The nanobody covered a patch near the N-terminus of 4a-hydroxytetrahydrobiopterin dehydratase from Aspergillus, where a loop runs into a helix with several acidic side chains. All structures and binding effects described here were predicted from computer models of the interface, and none was measured.

Target: MASTNAAQWSEGTDHAEADPLLNTLLQQGWQLNDDANAIRKYFRFNTYTKVMDYANCIAIKSKRANHHSELTLKARSVTVLWTTHVPKGLSMKDLRMAEFCEMAAKEMVLAVEGGQEEECGPCGG

Starting nanobody: QVQLVESGGGLVQAGGSLRLSCAASGFTVSSHNMAWYRQAPGKEREWVAAITSSGGSTKYADSVKGRFTISRDNAKNTVYLQMNSLKPEDTAVYYCYVYFGEQYWGQGTQVTVSA

Backbone model:
């Protein structure tokens, strides 16, 4: 079972608020990066239109939250990465945005459940 | 001045129970998120349980869910961790935690669960 004790929190993060939320996100398929200062998740969609709709949902929310992700868009997937640069680390903003990403994928745009990131598409990664 | 003092640790046989207490001063426990962490020898400190400032929501690490209960007593300004069905792998120093402008940790209380 994944543990939250490895996270490199942004300075000033309330661990009692952050650790439970991170634990939930890890169980939902988010993964810490090697430096443990970012969380990342791959979302699969049945159509390119859903990919673009999902990306737009995230973009609109990011603007309102003044917090922005790295997004990688492919024909049938969106990979989302959240991290905080100042102060460097994983922050409550990162976690709240990941929570929004879950809601949007589940309730608004309907991502494919259980979609796994492909290691080797026809070497098209 | 914020201070957290844990107590209630000890030696207990597997299957037994203990209740840990975290007496707080310098702030009101009902006004802040509170949590318990633990650290076993040679391992990193890990989150165990949390309770929100409103007292309405409790969360638990999977390894303790269903066995441990976090609660608070506002009149005593104290947070508790009721630990039931204890296992040897629960052996650790248990720490109380609050964020009040900065992070505060107690000095910890040792829990040892014998087989």
């Amino acid at each position: 079972m994944a543990s939250t004790n490895a996270a490199q929190w942004s300075e000033g993060t309330d661990h009692a608020e952050a650790d439970p939320l991170l634990n939930t996100l890890l169980q939902q398929g988010w993964q810490l990066n090697d430096d443990a200062n970012a969380i990342r998740k791959y979302f699969r969609f049945n159509t390119y239109t859903k990919v673009m709709d999902y990306a737009n949902c995230i973009a609109i929310k990011s603007k309102r939250a003044n917090h922005h992700s790295e997004l990688t868009l492919k024909a049938r997937s969106v990979t989302v990465l959240w991290t905080t640069h100042v102060p460097k680390g994983l922050s409550m903003k990162d976690l709240r945005m990941a929570e929004f990403c879950e809601m949007a994928a589940k309730e608004m745009v309907l991502a494919v459940e259980g979609g796994q990131e492909e290691e080797c598409g026809p070497c098209g990664g | 001045q914020v201070q957290l003092v844990e107590s209630g640790g000890g030696l207990v046989q597997a299957g037994g129970s203990l209740r840990l207490s975290c007496a707080a001063s310098g702030f009101t426990v009902s006004s802040h998120n509170m949590a318990w962490y633990r650290q076993a020898p040679g391992k990193e400190r890990e989150w165990v349980a949390a309770i929100t400032s409103s007292g309405g929501s409790t969360k638990y690490a999977d390894s303790v869910k269903g066995r441990f209960t976090i609660s608070r007593d506002n009149a005593k300004n104290t947070v508790y961790l009721q630990m039931n069905s204890l296992k040897p792998e629960d052996t650790a120093v248990y720490y109380c935690y609050v964020y009040f402008g900065e992070q505060y940790w107690g000095q910890g209380t040792q829990v040892t669960v014998s087989a």

Numbering runs sequentially along each chain rather than by an antibody scheme. In the starting model, the binder's CDR3 lay against the target's Gly12 to Ala16, and CDR1 met Asp14 and Ala16. CDR2 and the framework covered the helix at Asp19, Pro20, Asn23 and Gln27. Each variant was made from the incumbent, the best design up to that point, and compared with it.

## Variant 1: T52S and S53K

T52S with S53K was predicted to strengthen binding. Neither CDR2 position touched the target consistently before or after, so the contacts do not explain the gain. The lysine might suit the acidic surface from a distance, but its effect cannot be separated from the serine's. Both mutations were carried forward.

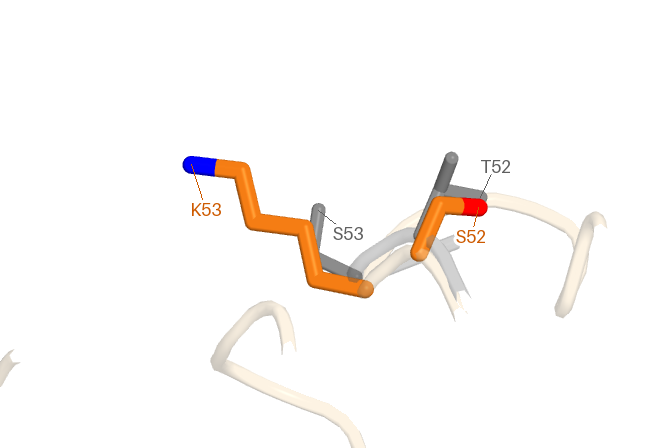
T52S and S53K, with no target residue near enough to draw; in the close-ups, old side chains are gray, new ones orange and target residues blue. Only one of the repeated predictions is pictured each time, with dashes for its possible hydrogen bonds; the text counts only contacts that most of the models share.

## Variant 2: F100E

With F100E, computed binding went down sharply, and the model could not place the nanobody reliably. Phe100 in CDR3 had made no lasting contact with the target, so no lost interaction accounts for this. The incumbent stayed.

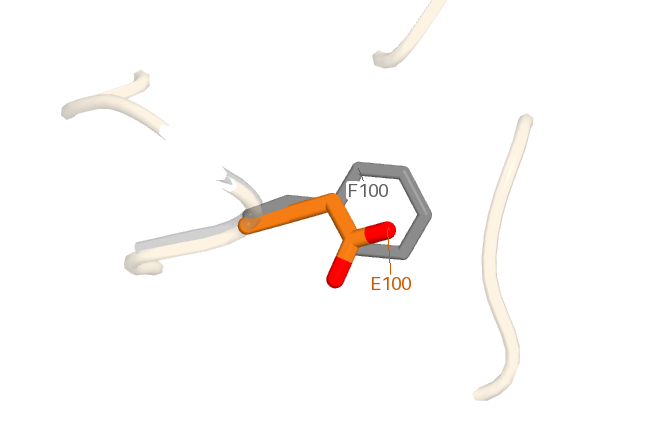
F100E laid onto the incumbent's pose, with no target residue within drawing range.

## Variant 3: M34W and Y97S

Predicted affinity decreased greatly with M34W and Y97S, leaving no dependable pose. The binder's Tyr97 had hydrogen-bonded to the target's His15 backbone and rested against His15 and Ala16, a reach serine cannot match. Met34 in CDR1 only grazed Ala16, but this position usually points into the nanobody core, where tryptophan could cause crowding. Either mutation could have been responsible, and neither was kept.

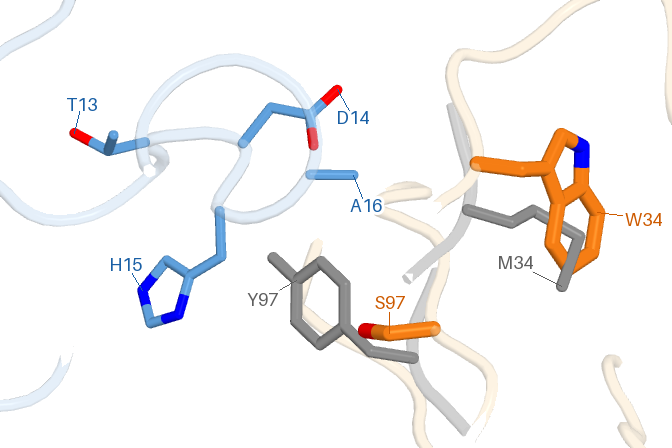
Y97S and M34W beside the target's Thr13, Asp14, His15 and Ala16.

## Variant 4: A50L and Y99N

A50L plus Y99N made the nanobody much less likely to bind, by the model. Ala50 in CDR2 had sat against the target's Pro20, while Tyr99 in CDR3 hydrogen-bonded to the Gly12 backbone and lay over Gly12 and Asp14. No convincing arrangement replaced these contacts. Leucine may have been too bulky, or asparagine too short to cover the loop.

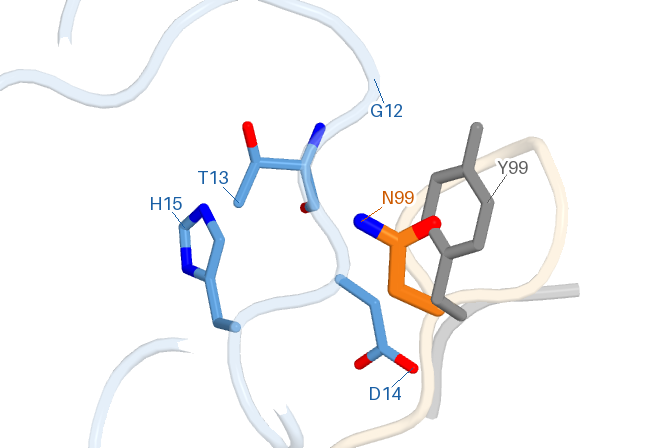
Y99N overlaid on the incumbent's pose, near the target's Gly12 to His15.

## Variant 5: K59V, Y99Q and Q103L

Together, K59V, Y99Q and Q103L were predicted to weaken binding severely, and the pose became uncertain. Valine shortened the CDR2 side chain that had leaned on the target's Pro20, and glutamine removed the ring over Gly12 and Asp14. Leucine could not reproduce the hydrogen bond from the binder's Gln103 to His15. The blame could not be divided among them.

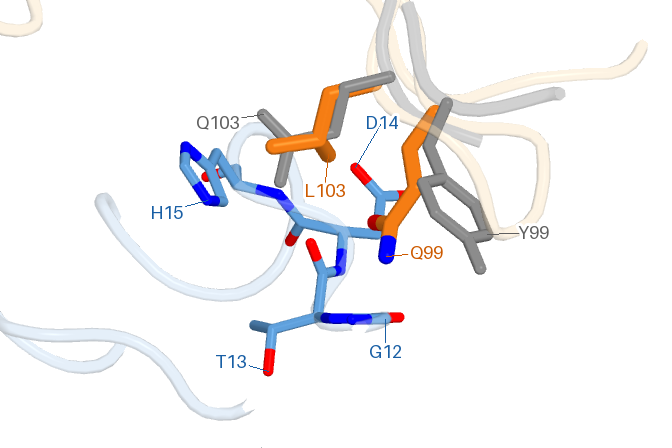
Y99Q and Q103L superimposed on the incumbent's pose, with target residues Gly12 to His15.

## Variant 6: Q103E

Q103E alone increased predicted affinity. Like the glutamine before it, Glu103 in CDR3 hydrogen-bonded to the target's His15 and nestled against it. The two side chains have nearly the same shape, and a carboxylate is a good acceptor for a histidine NH, which may explain the gain. This variant became the incumbent.

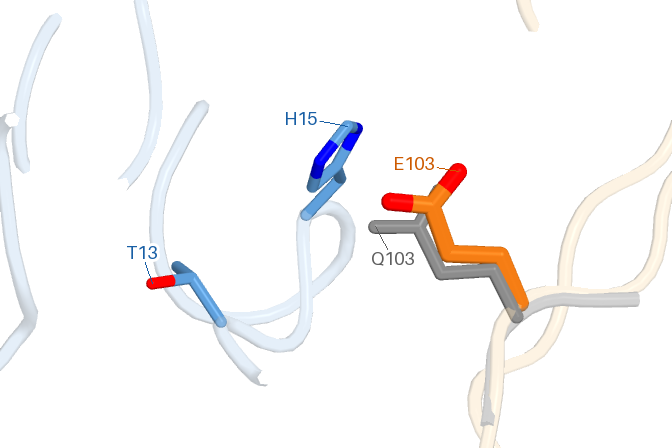
Q103E next to the target's Thr13 and His15.

## Variant 7: N33G, Y97R and Y99V

Computed binding went far down with N33G, Y97R and Y99V, and no trustworthy pose emerged. The binder's Asn33 in CDR1 had hydrogen-bonded to the target's Asp14 and touched Ala16, and glycine has no side chain for either job. Both CDR3 tyrosines at the interface also disappeared, so much of the hold on Gly12 to Ala16 was probably lost at once.

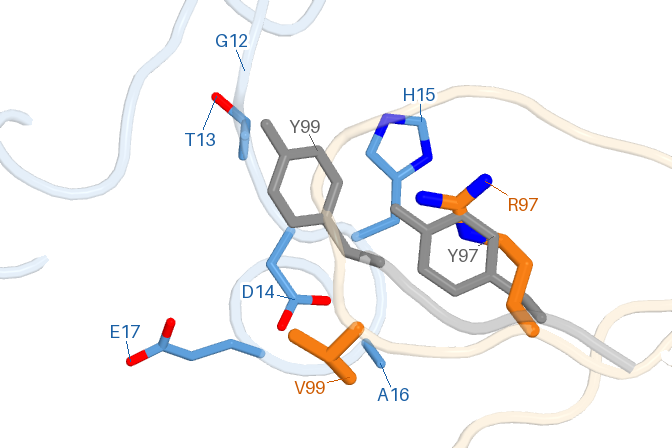
Y97R and Y99V placed on the incumbent's pose, alongside the target's Gly12 to Glu17.

## Variant 8: F100E

F100E, now on the incumbent carrying Glu103, left predicted affinity essentially unchanged. Neither side chain at position 100 engaged the target steadily, and the mutation was not kept. The contacts do not explain the contrast with variant 2, which could reflect the different background or a model that is fragile in placing this nanobody.

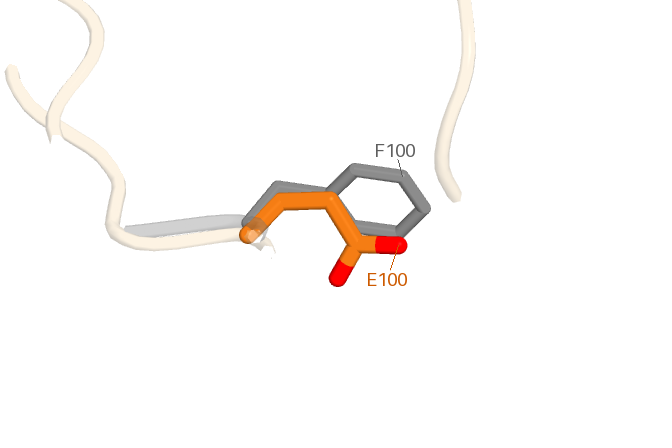
F100E, with no target residue close enough to show.

## Variant 9: Y97N and E103D

The pairing of Y97N and E103D was far less likely to bind, by the model, which settled on no clear pose. Both original side chains had touched and hydrogen-bonded to the target's His15. The replacements remained polar, and aspartate kept the charge, but both are shorter, suggesting that polarity is of little use here without reach.

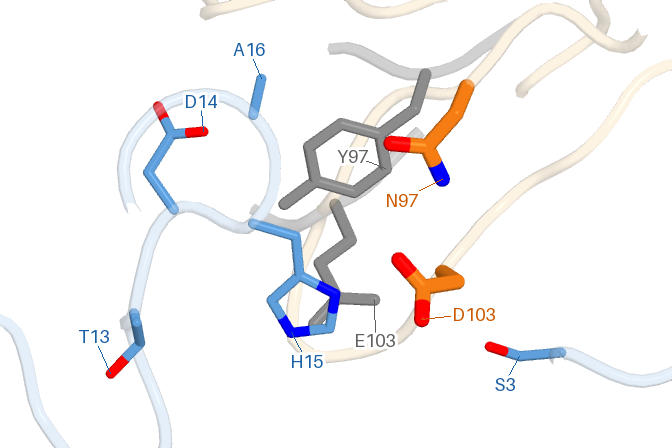
Y97N and E103D with the target's Ser3 and Thr13 to Ala16.

## Variant 10: N33Y and Y97I

N33Y and Y97I brought a large decrease in predicted affinity, with the binder's position left unresolved. Isoleucine is hydrophobic, but its side chain cannot form Tyr97's hydrogen bond to the target's His15 backbone. At position 33, a large ring may not have fitted where asparagine met Asp14 and Ala16.

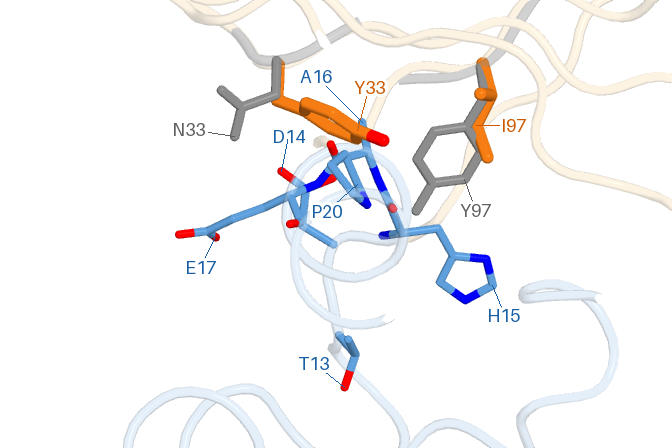
N33Y and Y97I laid over the incumbent's pose, near the target's Thr13 to Glu17 and Pro20.

## Variant 11: Y97N, Y99F and E103Q

Combining Y97N, Y99F and E103Q was predicted to weaken binding greatly, and no reliable complex formed in the model. Glutamine at 103 had already bonded to the target's His15 in earlier designs, so the tyrosine mutations were the likelier cause. Phenylalanine kept the ring at 99 but lacked the hydroxyl for the Gly12 backbone, while asparagine lost the ring at 97.

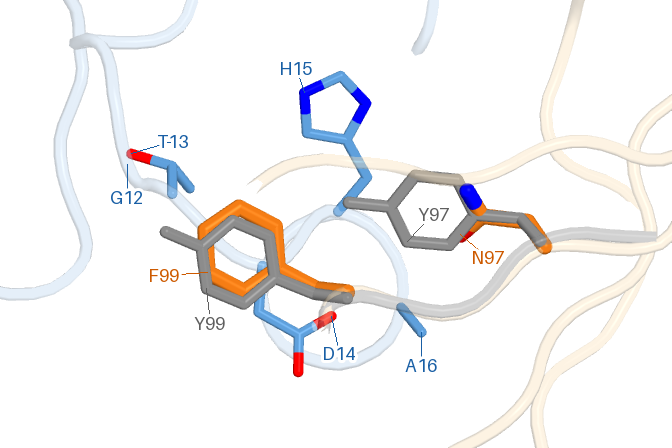
Y99F and Y97N on the incumbent's pose, facing the target's Gly12 to Ala16.

## Variant 12: A50K, Y97N and Y99R

For A50K, Y97N and Y99R, computed binding dropped steeply and the pose was poorly defined. Positive charge might seem suited to an acidic patch, but it did not make up for whatever was lost. Lysine put a long chain where alanine had met the target's Pro20, and flexible arginine was probably a poor substitute for a flat ring over Gly12 and Asp14.

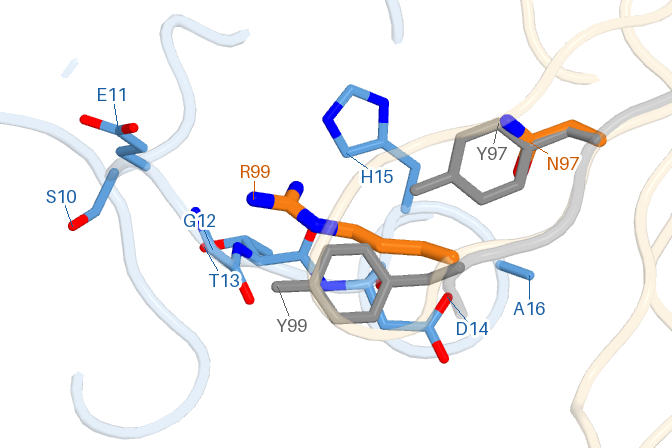
Y99R and Y97N overlaid on the incumbent's pose, with the target's Ser10 to Ala16.

## Variant 13: M34W and Y97H

With M34W and Y97H, the model rated the nanobody much less likely to bind and could not dock it convincingly. Histidine is aromatic and can hydrogen-bond, but may have fallen short of the target's His15 backbone. Because Trp34 came along, as in variant 3, this was not a clean test of a smaller ring.

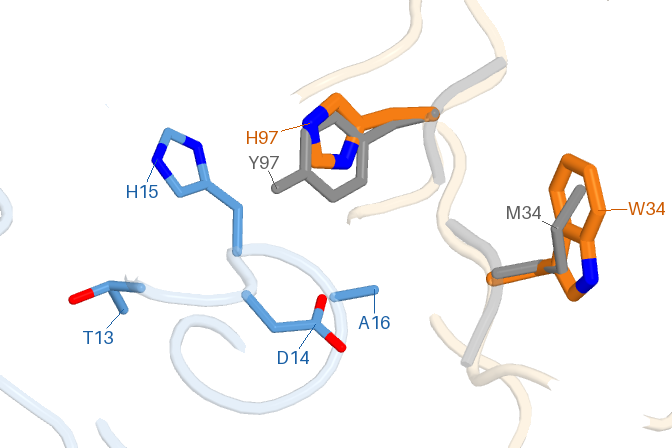
Y97H and M34W set onto the incumbent's pose, by the target's Thr13 to Ala16.

## Variant 14: N33L and K59R

Predicted affinity fell heavily after N33L and K59R, again without a secure pose, although the CDR3 tyrosines were intact. Leucine is close to asparagine in size but cannot hydrogen-bond to the target's Asp14, making it a plausible culprit. Arginine kept the charge at 59, though its broader tip may have sat less well beside Pro20.

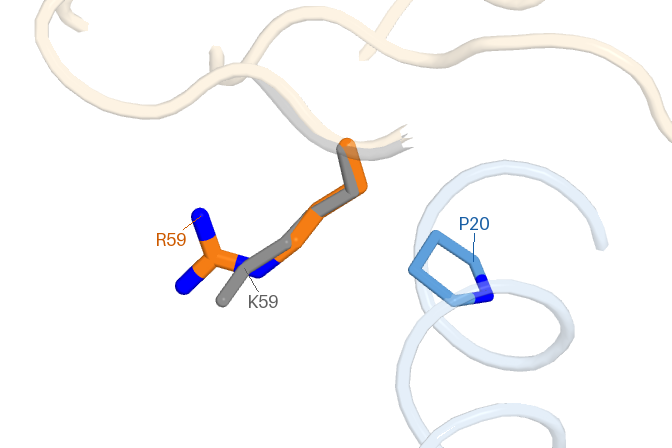
K59R superimposed on the incumbent's pose, next to the target's Pro20.

## Variant 15: A35T and Y97M

A35T with Y97M was predicted to weaken binding by a wide margin, and the model found no consistent placement. Ala35 in CDR1 and Tyr97 had both pressed against the target's Ala16. Branched threonine may have crowded that close approach, while methionine offered neither a ring nor a hydroxyl to His15. The incumbent was retained.

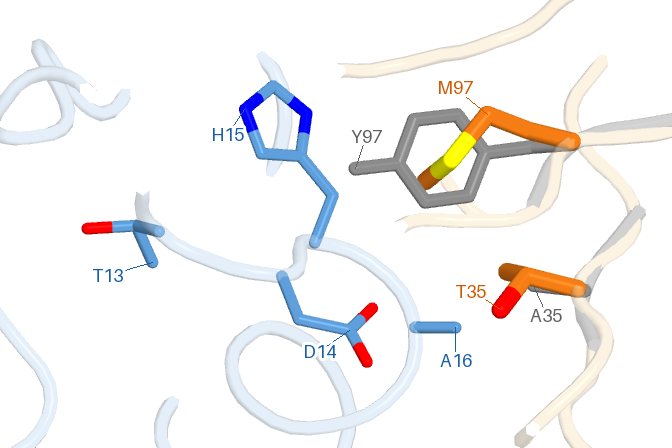
Y97M and A35T laid onto the incumbent's pose, beside the target's Thr13 to Ala16.

## Variant 16: G55R, E102R and E103Q

Computed binding went up with G55R, E102R and E103Q. Positions 55 in CDR2 and 102 in CDR3 had no persistent target contact in either form, and the restored Gln103 met the target's His15 as glutamate had. The contacts therefore offer no explanation. Since glutamate had been favored in variant 6, one or both arginines may have supplied the gain, perhaps through long-range attraction, but neither was tested alone. All three mutations were kept.

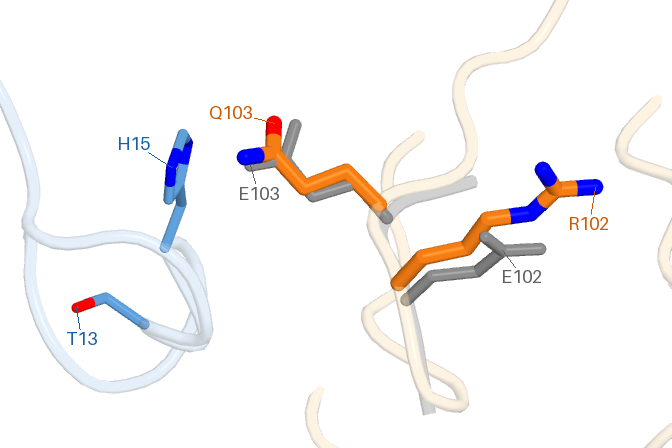
E103Q and E102R near the target's Thr13 and His15.

## What the predictions favor

Variant 16 was the best design overall, with predicted affinity far above the start and a moderately confident interface. It differed from the starting nanobody by T52S, S53K, G55R and E102R.

Final nanobody: QVQLVESGGGLVQAGGSLRLSCAASGFTVSSHNMAWYRQAPGKEREWVAAISKSRGSTKYADSVKGRFTISRDNAKNTVYLQMNSLKPEDTAVYYCYVYFGRQYWGQGTQVTVSA

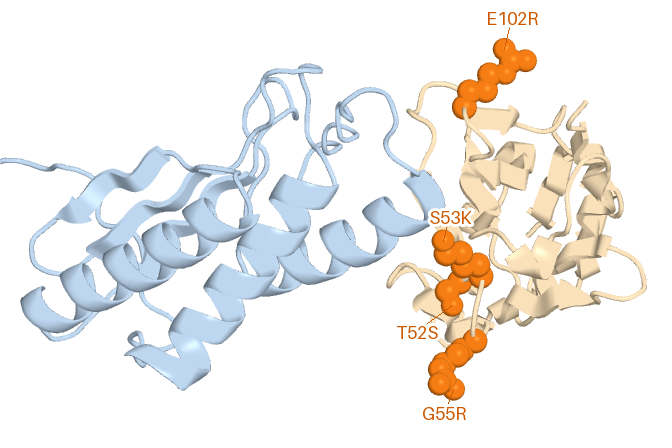
The final complex, with the target in pale blue, the binder in pale orange and side chains that differ from the start as orange spheres.

The predictions favored preserving the hold on the target's Gly12 to Ala16. That meant tyrosines at binder positions 97 and 99, with rings for packing and hydroxyls for the backbone, and a small polar Asn33 for Asp14. It also meant a compact Ala35 against Ala16, and glutamine or glutamate at 103 to reach His15.

Along the helix, the final model used the binder's Tyr37 to hydrogen-bond to Asp19 and the His15 backbone, and Trp47 to cover Asp19, Pro20 and Asn23. Lys59 lay against Pro20, Asp62 bonded to Gln27, and at the N-terminal edge Glu44 bonded to the Ala6 backbone. Apart from Lys59, these residues were never varied.

The predictions argued against replacing Tyr97, Tyr99 or Asn33, shortening 103, or adding bulk at 34, 35 or 50, although each was tried only alongside other mutations. For improvement, they favored leaving the contacts intact and varying the surrounding CDR positions, where added positive charge accompanied predicted gains without being shown to cause them.